Biochemist: The target is glutaredoxin 3 from Halomonas: MKAIVYSKENCGYCVRVKALLKNKGVDVTEILITDENKQHALDALTAANEGATVVVRQVPQVIIDEKYIGGYQQVCKFYGINV

The starting binder is a nanobody, numbered sequentially along its chain: QVQLQESGGGLVEAGGSLRLSCLGSGLTFSNYLAGWFRQAPGKEREFVASIRGIDGSANYADSVKGRFTISRDNAKNTVYLQMSSLKPEDTAVYYCAGLGLKRDFVWGQGTQVTVSS

Predicted starting complex, target first:
Amino acid sequence: MKAIVYSKENCGYCVRVKALLKNKGVDVTEILITDENKQHALDALTAANEGATVVVRQVPQVIIDEKYIGGYQQVCKFYGINV
Amino acid sequence: QVQLQESGGGLVEAGGSLRLSCLGSGLTFSNYLAGWFRQAPGKEREFVASIRGIDGSANYADSVKGRFTISRDNAKNTVYLQMSSLKPEDTAVYYCAGLGLKRDFVWGQGTQVTVSS
């Protein structure tokens, strides 16, 4: 199982979601969002969200096995973890 | 080094058909989400279609549903976009894209599709 985590520096939920995914044995790739890559990140999230536009207001933004899951709370829900 | 190369674009009359191809080098499409985007002059790039590497399931923008089909040939490491019932509003540069293991989305250089009335 593979995940992509879009993140920024000084992001507590980004640290928490990476730890959660690693504890589940998921192969995590972290990508820092910058002004240079922002459009590419949005395009990737759109494709992983079955073509629906993803509004990125915060980080983390997580893709698991080529499917957009969402932020920290949505990853917790994906694993049945109440937060 | 990952590269994507689009081909198959051209000039076609409205109502016609065209098949675009995207050849992958340095990635295996059966391991990645792949897709097609397009950009018309003066417009933002928009999603057209995607195909999942893991199970081959496809998704389409509403504007192309029923007219376009995305597919993959794993032996050739190629993703296709079969376009039919083409309309002038389908005129755009079409870009192949793939979500890589170690990188962001990888893009091709694009292929022009022009649909005349």

How does it sit?

Structural biologist: The structures and the effects I describe are all computed, not measured. The binder's framework meets a target helix: Phe37, Phe47 and Trp107 cover the stretch from target His40 to Ala47, and Arg45 forms a salt bridge with target Asp43. CDR1 and CDR2 gather around target Glu66, while CDR3 reaches the strands carrying target Lys2, Ile4 and Ile31. This design is our first template, the reference for comparison until a variant improves on it.

Biochemist: How would binding shift with R52M/L99K/D104N?

Structural biologist: It would likely weaken sharply, and no reliable pose emerges. In the template, binder Arg52 pairs with target Glu50, Leu99 rests on target Ile4, Ala44 and Ile63, and Asp104 lies against target Ile31. Putting a charged lysine on that nonpolar patch may be costly, though all three swaps are suspects.

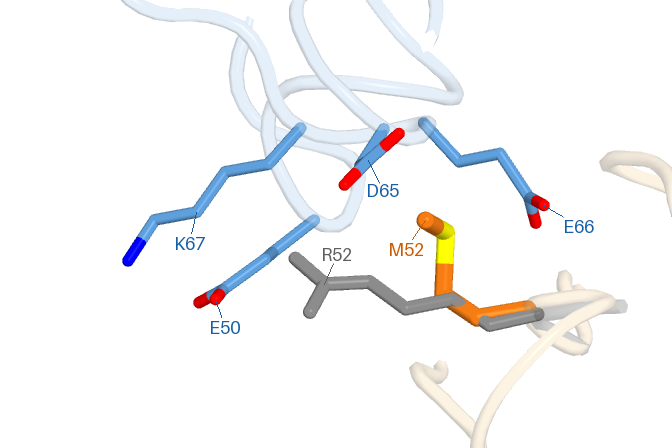
R52M overlaid on the template's pose near target Glu50, Asp65, Glu66 and Lys67, with the old side chain gray, the new orange and target residues blue. These views use one predicted model apiece and draw its polar contacts as dashes; only those that persist from model to model count as bonds in the text.

Biochemist: True or false: with G53Y/L99M, the binder no longer binds as well as the template.

Structural biologist: True, it is predicted to bind far less well, with no dependable placement. Binder Gly53 in CDR2 makes a backbone hydrogen bond to target Glu66. A tyrosine could crowd that approach, and methionine may fit the nonpolar patch differently from leucine.

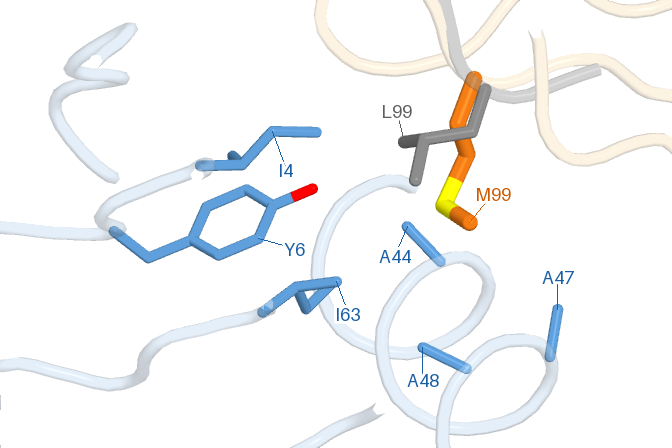
L99M beside target Ile4, Ala44 and Ile63.

Biochemist: Does R52W/L99M bind more tightly or more loosely?

Structural biologist: Much more loosely in the prediction, which leaves the pose unresolved. Tryptophan at binder position 52 adds bulk and cannot form the salt bridge with target Glu50. L99M again has company, so its own effect stays unknown.

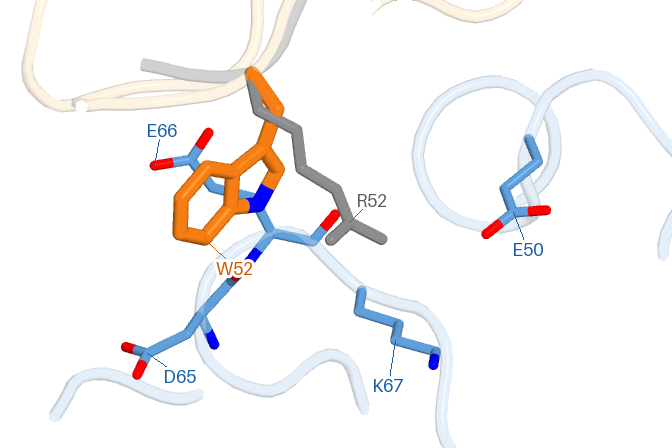
R52W overlaid on the template's pose near target Glu50, Asp65, Glu66 and Lys67.

Biochemist: What would you expect from N31D/F105M?

Structural biologist: Stronger binding, probably, so this becomes the template. Binder residue 31 in CDR1 only grazes target Glu66 before and after, and Met105 in CDR3 rests on target Ala44 as phenylalanine did. A flexible chain may suit the helix surface better than a ring, but these contacts don't explain the gain.

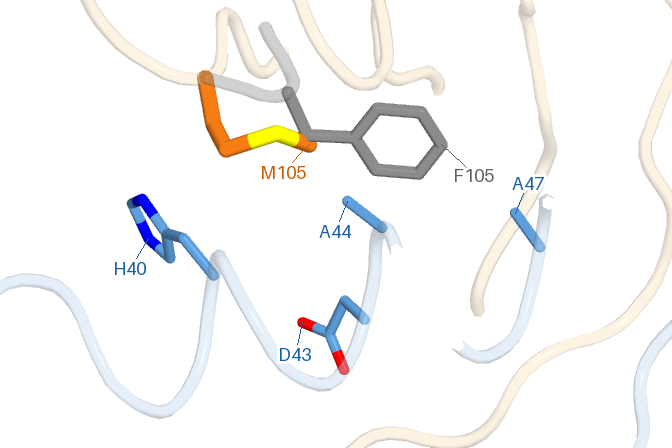
F105M beside target His40, Asp43, Ala44 and Ala47.

Biochemist: Would you expect L33A/N59I/L99T to loosen the hold?

Structural biologist: Yes, the modelled hold loosens greatly, and the pose becomes uncertain. Binder Leu33 covers target Ala47, Ala48 and Glu66, a surface that alanine is probably too short to fill. Binder Asn59 also gives up a polar group beside target Glu50. Leu99 has no consistent contact in this template, so that swap is harder to read.

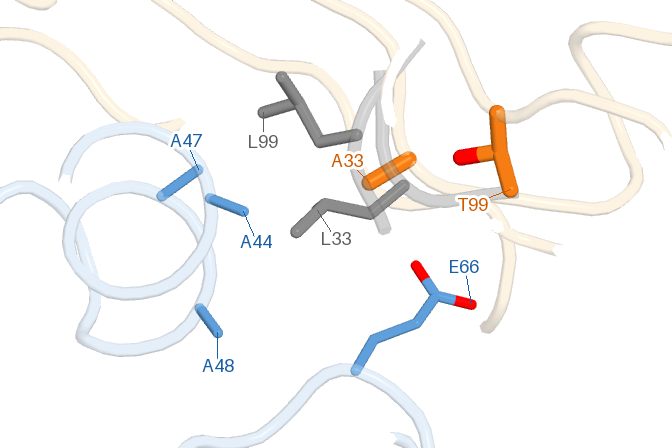
L33A and L99T near target Ala44, Ala47, Ala48 and Glu66.

Biochemist: How would binding respond to L33Y/L99I?

Structural biologist: It would likely fall steeply, without a trustworthy pose. Tyrosine may be too large for binder Leu33's place between the target helix and Glu66. Both a smaller and a larger residue have now fared poorly there, though each came with a swap at binder position 99.

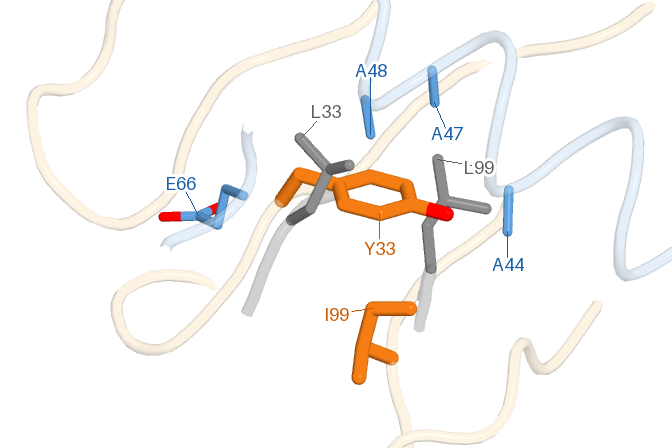
L33Y and L99I near target Ala44, Ala47, Ala48 and Glu66.

Biochemist: True or false: R52S/L101A/K102S binds less well than the template.

Structural biologist: False; it is predicted to bind better, and all three swaps carry forward. Binder Arg52, which in the outgoing template bonds to the backbone of target Asp65, gives way to a serine that hydrogen-bonds to target Glu66. Binder Ala101 settles against target Lys2, where leucine had no lasting contact, while residue 102 stays peripheral. Shorter side chains may let the loops seat better, even though binder Leu33 leaves target Ala48 and binder Ile54 loses its backbone bond to target Glu66.

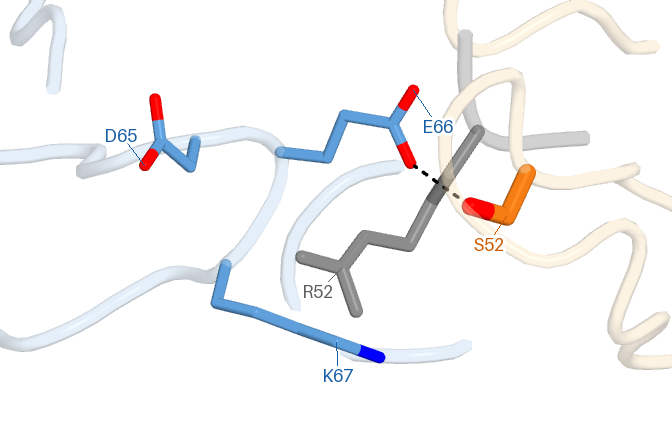
R52S beside target Asp65, Glu66 and Lys67.

Biochemist: Is L33N/A101V tighter or looser?

Structural biologist: Far looser, by prediction, with no credible pose. Asparagine puts a polar amide where binder Leu33 lies on target Ala47 and Glu66, and branched valine may crowd binder Ala101's contact with target Lys2.

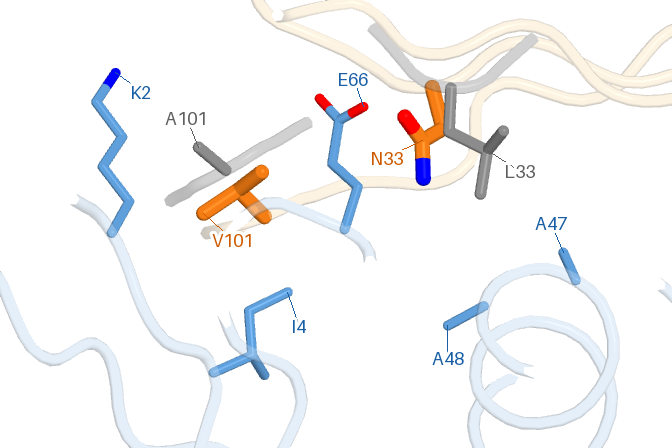
A101V and L33N near target Lys2, Ile4, Ala47, Ala48 and Glu66.

Biochemist: What should I expect from R103N/D104T?

Structural biologist: Much weaker binding, likely. In this template, binder Asp104 hydrogen-bonds to target Tyr6 and leans on target Ile31. Threonine keeps the packing but loses the bond, suggesting that the carboxylate matters. Binder Arg103 only brushes the target's strands, and asparagine reaches even less of them.

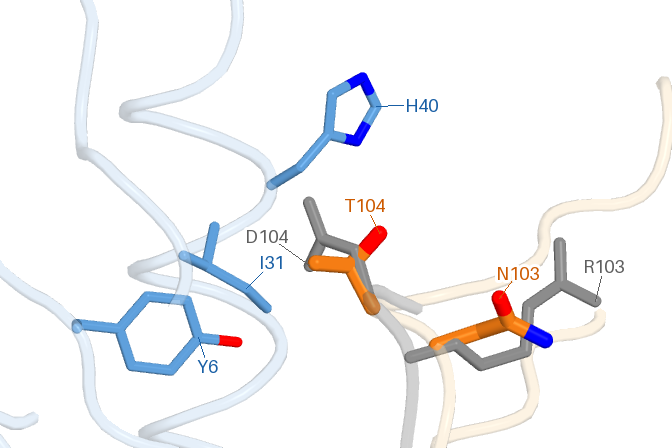
D104T and R103N near target Tyr6, Ile31 and His40.

Biochemist: Would F29L/A58T loosen the hold?

Structural biologist: No, it is predicted to tighten it, making this the new template. Neither binder position, 29 in CDR1 or 58 in CDR2, touches the target consistently before or after. An effect on loop shape is possible, but the contacts offer no explanation.

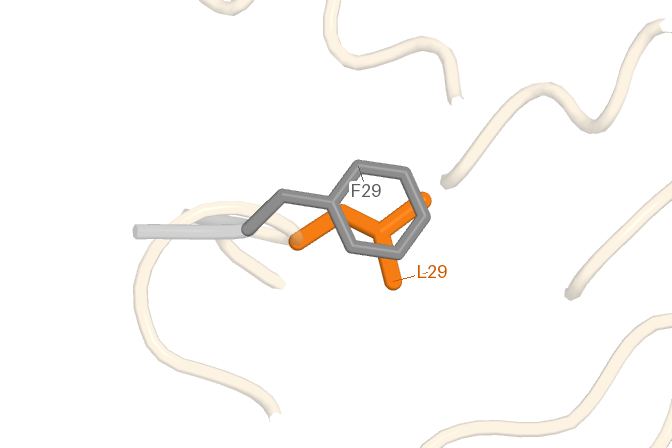
F29L, with no target residue close enough to be drawn.

Biochemist: How would binding shift with G100R/S102A/R103Y?

Structural biologist: It would likely weaken a great deal, and the binder changes position. These CDR3 residues leave the target strands they skimmed: Arg100 now grazes target Glu50 and Lys67, Ala102 grazes target Asn49, and Tyr103 lies on target Tyr68. Binder Asp104 loses its bond to target Tyr6. Perhaps the loop needs glycine's small size or flexibility to sit as before.

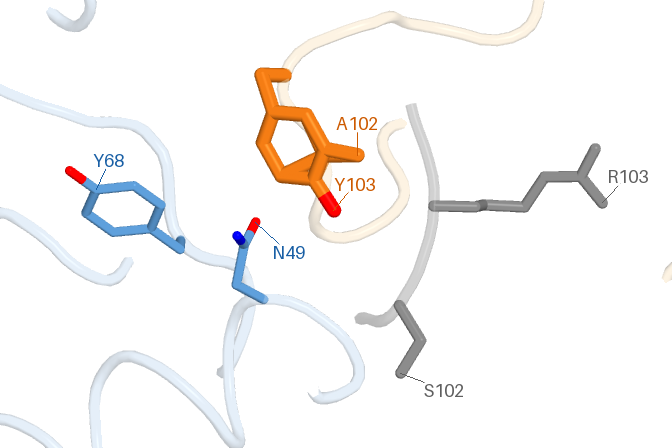
R103Y and S102A near target Asn49 and Tyr68, with the old binder overlaid on the new pose.

Biochemist: True or false: S52R/M105L falls short of the template.

Structural biologist: True, its predicted binding is weaker. Binder Arg52 forms a salt bridge with target Glu66 and bonds to the backbone of target Asp65, while Leu105 covers target Asp43 and Ala44 as methionine did. Binder Leu33 regains target Ala48 but loses its backbone bond to target Glu66, and binder Ile54 recovers its own. An added salt bridge evidently need not improve a design, though either swap could be responsible.

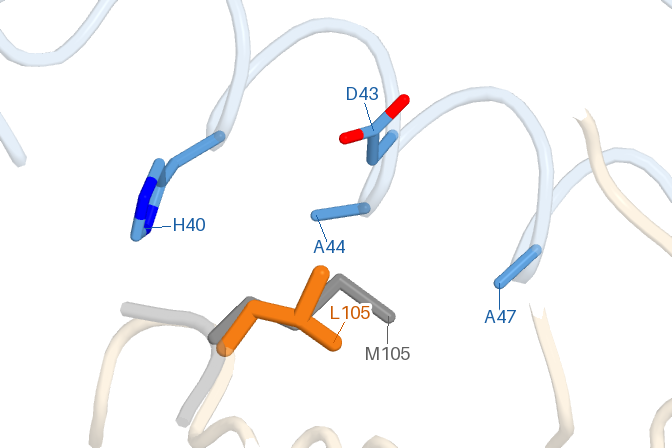
M105L beside target His40, Asp43, Ala44 and Ala47.

Biochemist: Does L99I/S102Y bind more tightly or more loosely?

Structural biologist: Much more loosely, as modelled. Binder Leu99 spans target Ile4 and Ala44, linking strand and helix, whereas isoleucine touches only the helix, at Ala44 and Ala47. Binder Tyr102 hardly reaches target Lys2, and Ala101 loses its packing there. CDR3 seems to lose part of its grip on the strands.

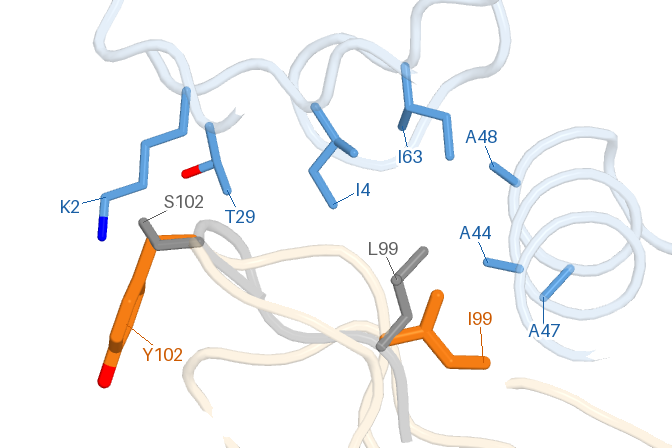
L99I and S102Y near target Lys2, Ile4, Ala44 and Ala47.

Biochemist: What would you expect from I54Y/D104T?

Structural biologist: Probably far weaker binding. Binder Tyr54 keeps isoleucine's packing on target Asp65 and Glu66 and adds a hydrogen bond to Asp65. But Thr104 again lacks the bond to target Tyr6 and now only skims target Ile31, while binder Leu99 leaves target Ala44. The CDR3 losses plausibly outweigh the new bond.

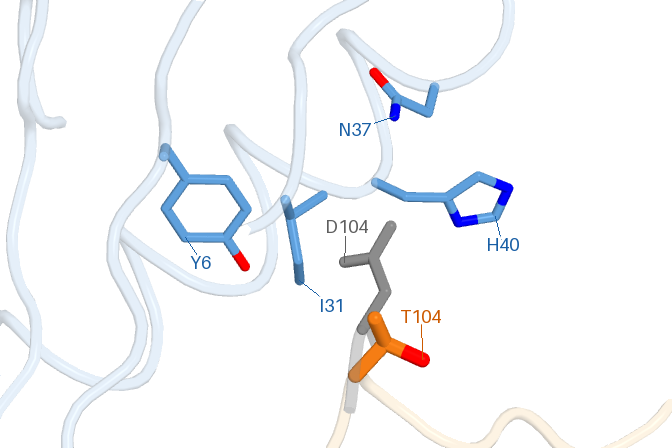
D104T beside target Tyr6, Ile31, Asn37 and His40.

Biochemist: Would you expect R103V/M105L to loosen the hold?

Structural biologist: Yes, the computed hold is much looser. Binder Val103 grazes only target Ile4, and Leu105 keeps methionine's partners. Binder Trp107 gains a hydrogen bond to target His40, but Leu99 slips off target Ala44. Every variant replacing Arg103 has fared poorly, so it may matter more than its light contacts suggest, though it never changes alone.

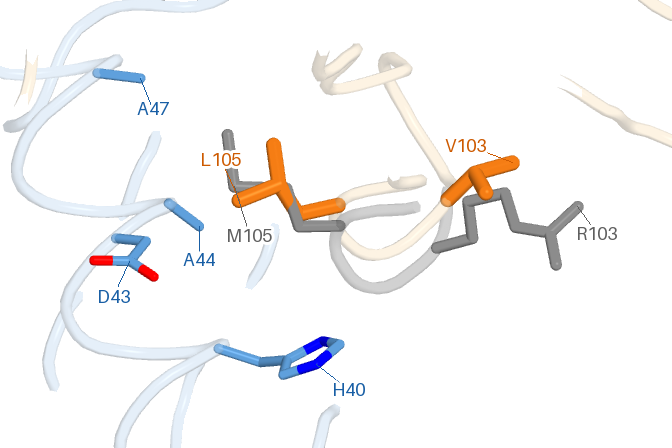
M105L and R103V near target His40, Asp43, Ala44 and Ala47.

Biochemist: How would binding change with S52D/D104N?

Structural biologist: It would likely drop sharply, with no reliable pose. Aspartate replaces binder Ser52's hydroxyl with a negative charge that should repel target Glu66. Asparagine at binder position 104 keeps the shape but removes the charge, possibly weakening the bond to target Tyr6.

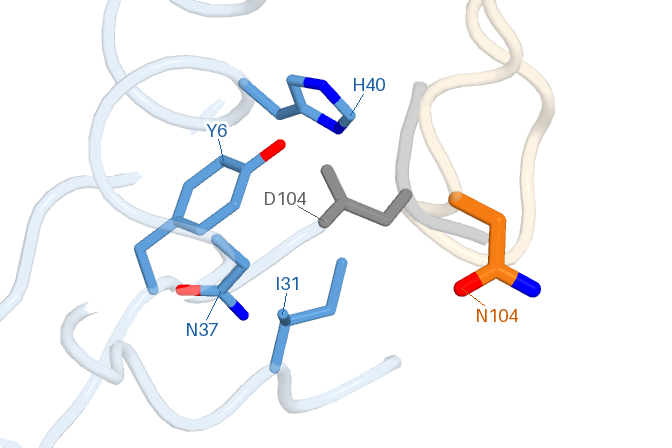
D104N overlaid on the template's pose near target Tyr6, Ile31, Asn37 and His40.

Biochemist: True or false: S52H/N59R binds less well than the template.

Structural biologist: True, far less well by prediction, and its placement is uncertain. Positive charge might seem suited to this acidic region, but histidine may crowd binder Ser52's bond to target Glu66, and arginine may be too long where binder Asn59 meets target Glu50.

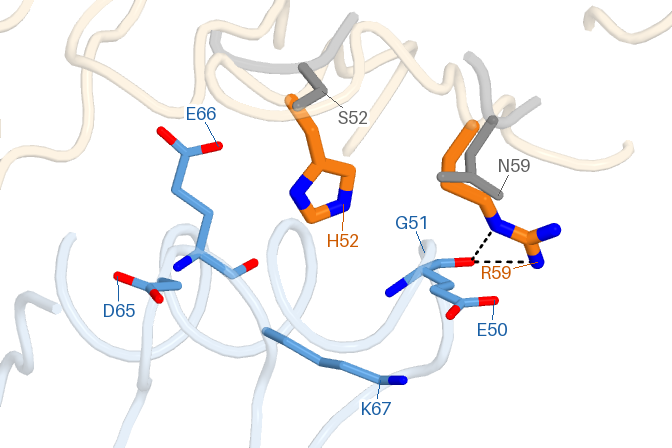
S52H and N59R near target Glu50, Gly51, Asp65, Glu66 and Lys67.

Biochemist: Which design comes out best overall?

Structural biologist: The template carrying F29L/N31D/R52S/A58T/L101A/K102S/F105M. It has a confidently modelled interface and is predicted to bind far better than the start. Its sequence is: QVQLQESGGGLVEAGGSLRLSCLGSGLTLSDYLAGWFRQAPGKEREFVASISGIDGSTNYADSVKGRFTISRDNAKNTVYLQMSSLKPEDTAVYYCAGLGASRDMVWGQGTQVTVSS

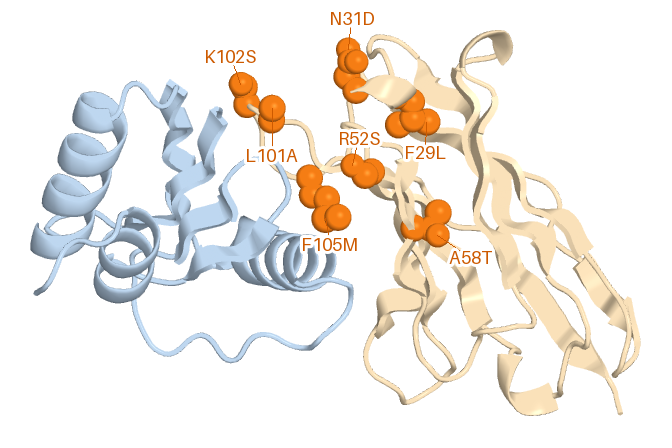
The whole final complex, with the target pale blue, the binder pale orange and side chains that differ from the start as orange spheres.

Biochemist: So what does this target want from a binder?

Structural biologist: The predictions favor close-fitting, modest side chains in the loops, although the swaps always come in groups, so each preference is an inference. Target Glu66 is a hub, taking hydrogen bonds from binder Ser52 and the backbones of Leu33 and Gly53, with Ile54 packed alongside. Leucine at 33, a small neutral hydroxyl at 52 and asparagine at 59, against target Glu50, suit this region.

The target helix is covered by the binder's aromatic Phe37, Phe47 and Trp107 and its flexible Met105, with Arg45 pairing with target Asp43; those framework residues are never varied. In CDR3, the predictions favor leucine at 99 spanning target Ile4 and Ala44, small residues from 100 to 102, arginine at 103, and aspartate at 104 to bond with target Tyr6.

They disfavor bulk or negative charge at binder position 52, a change of size or polarity at 33, replacing Leu99 or Asp104, and gaining a new polar contact at the expense of the existing fit.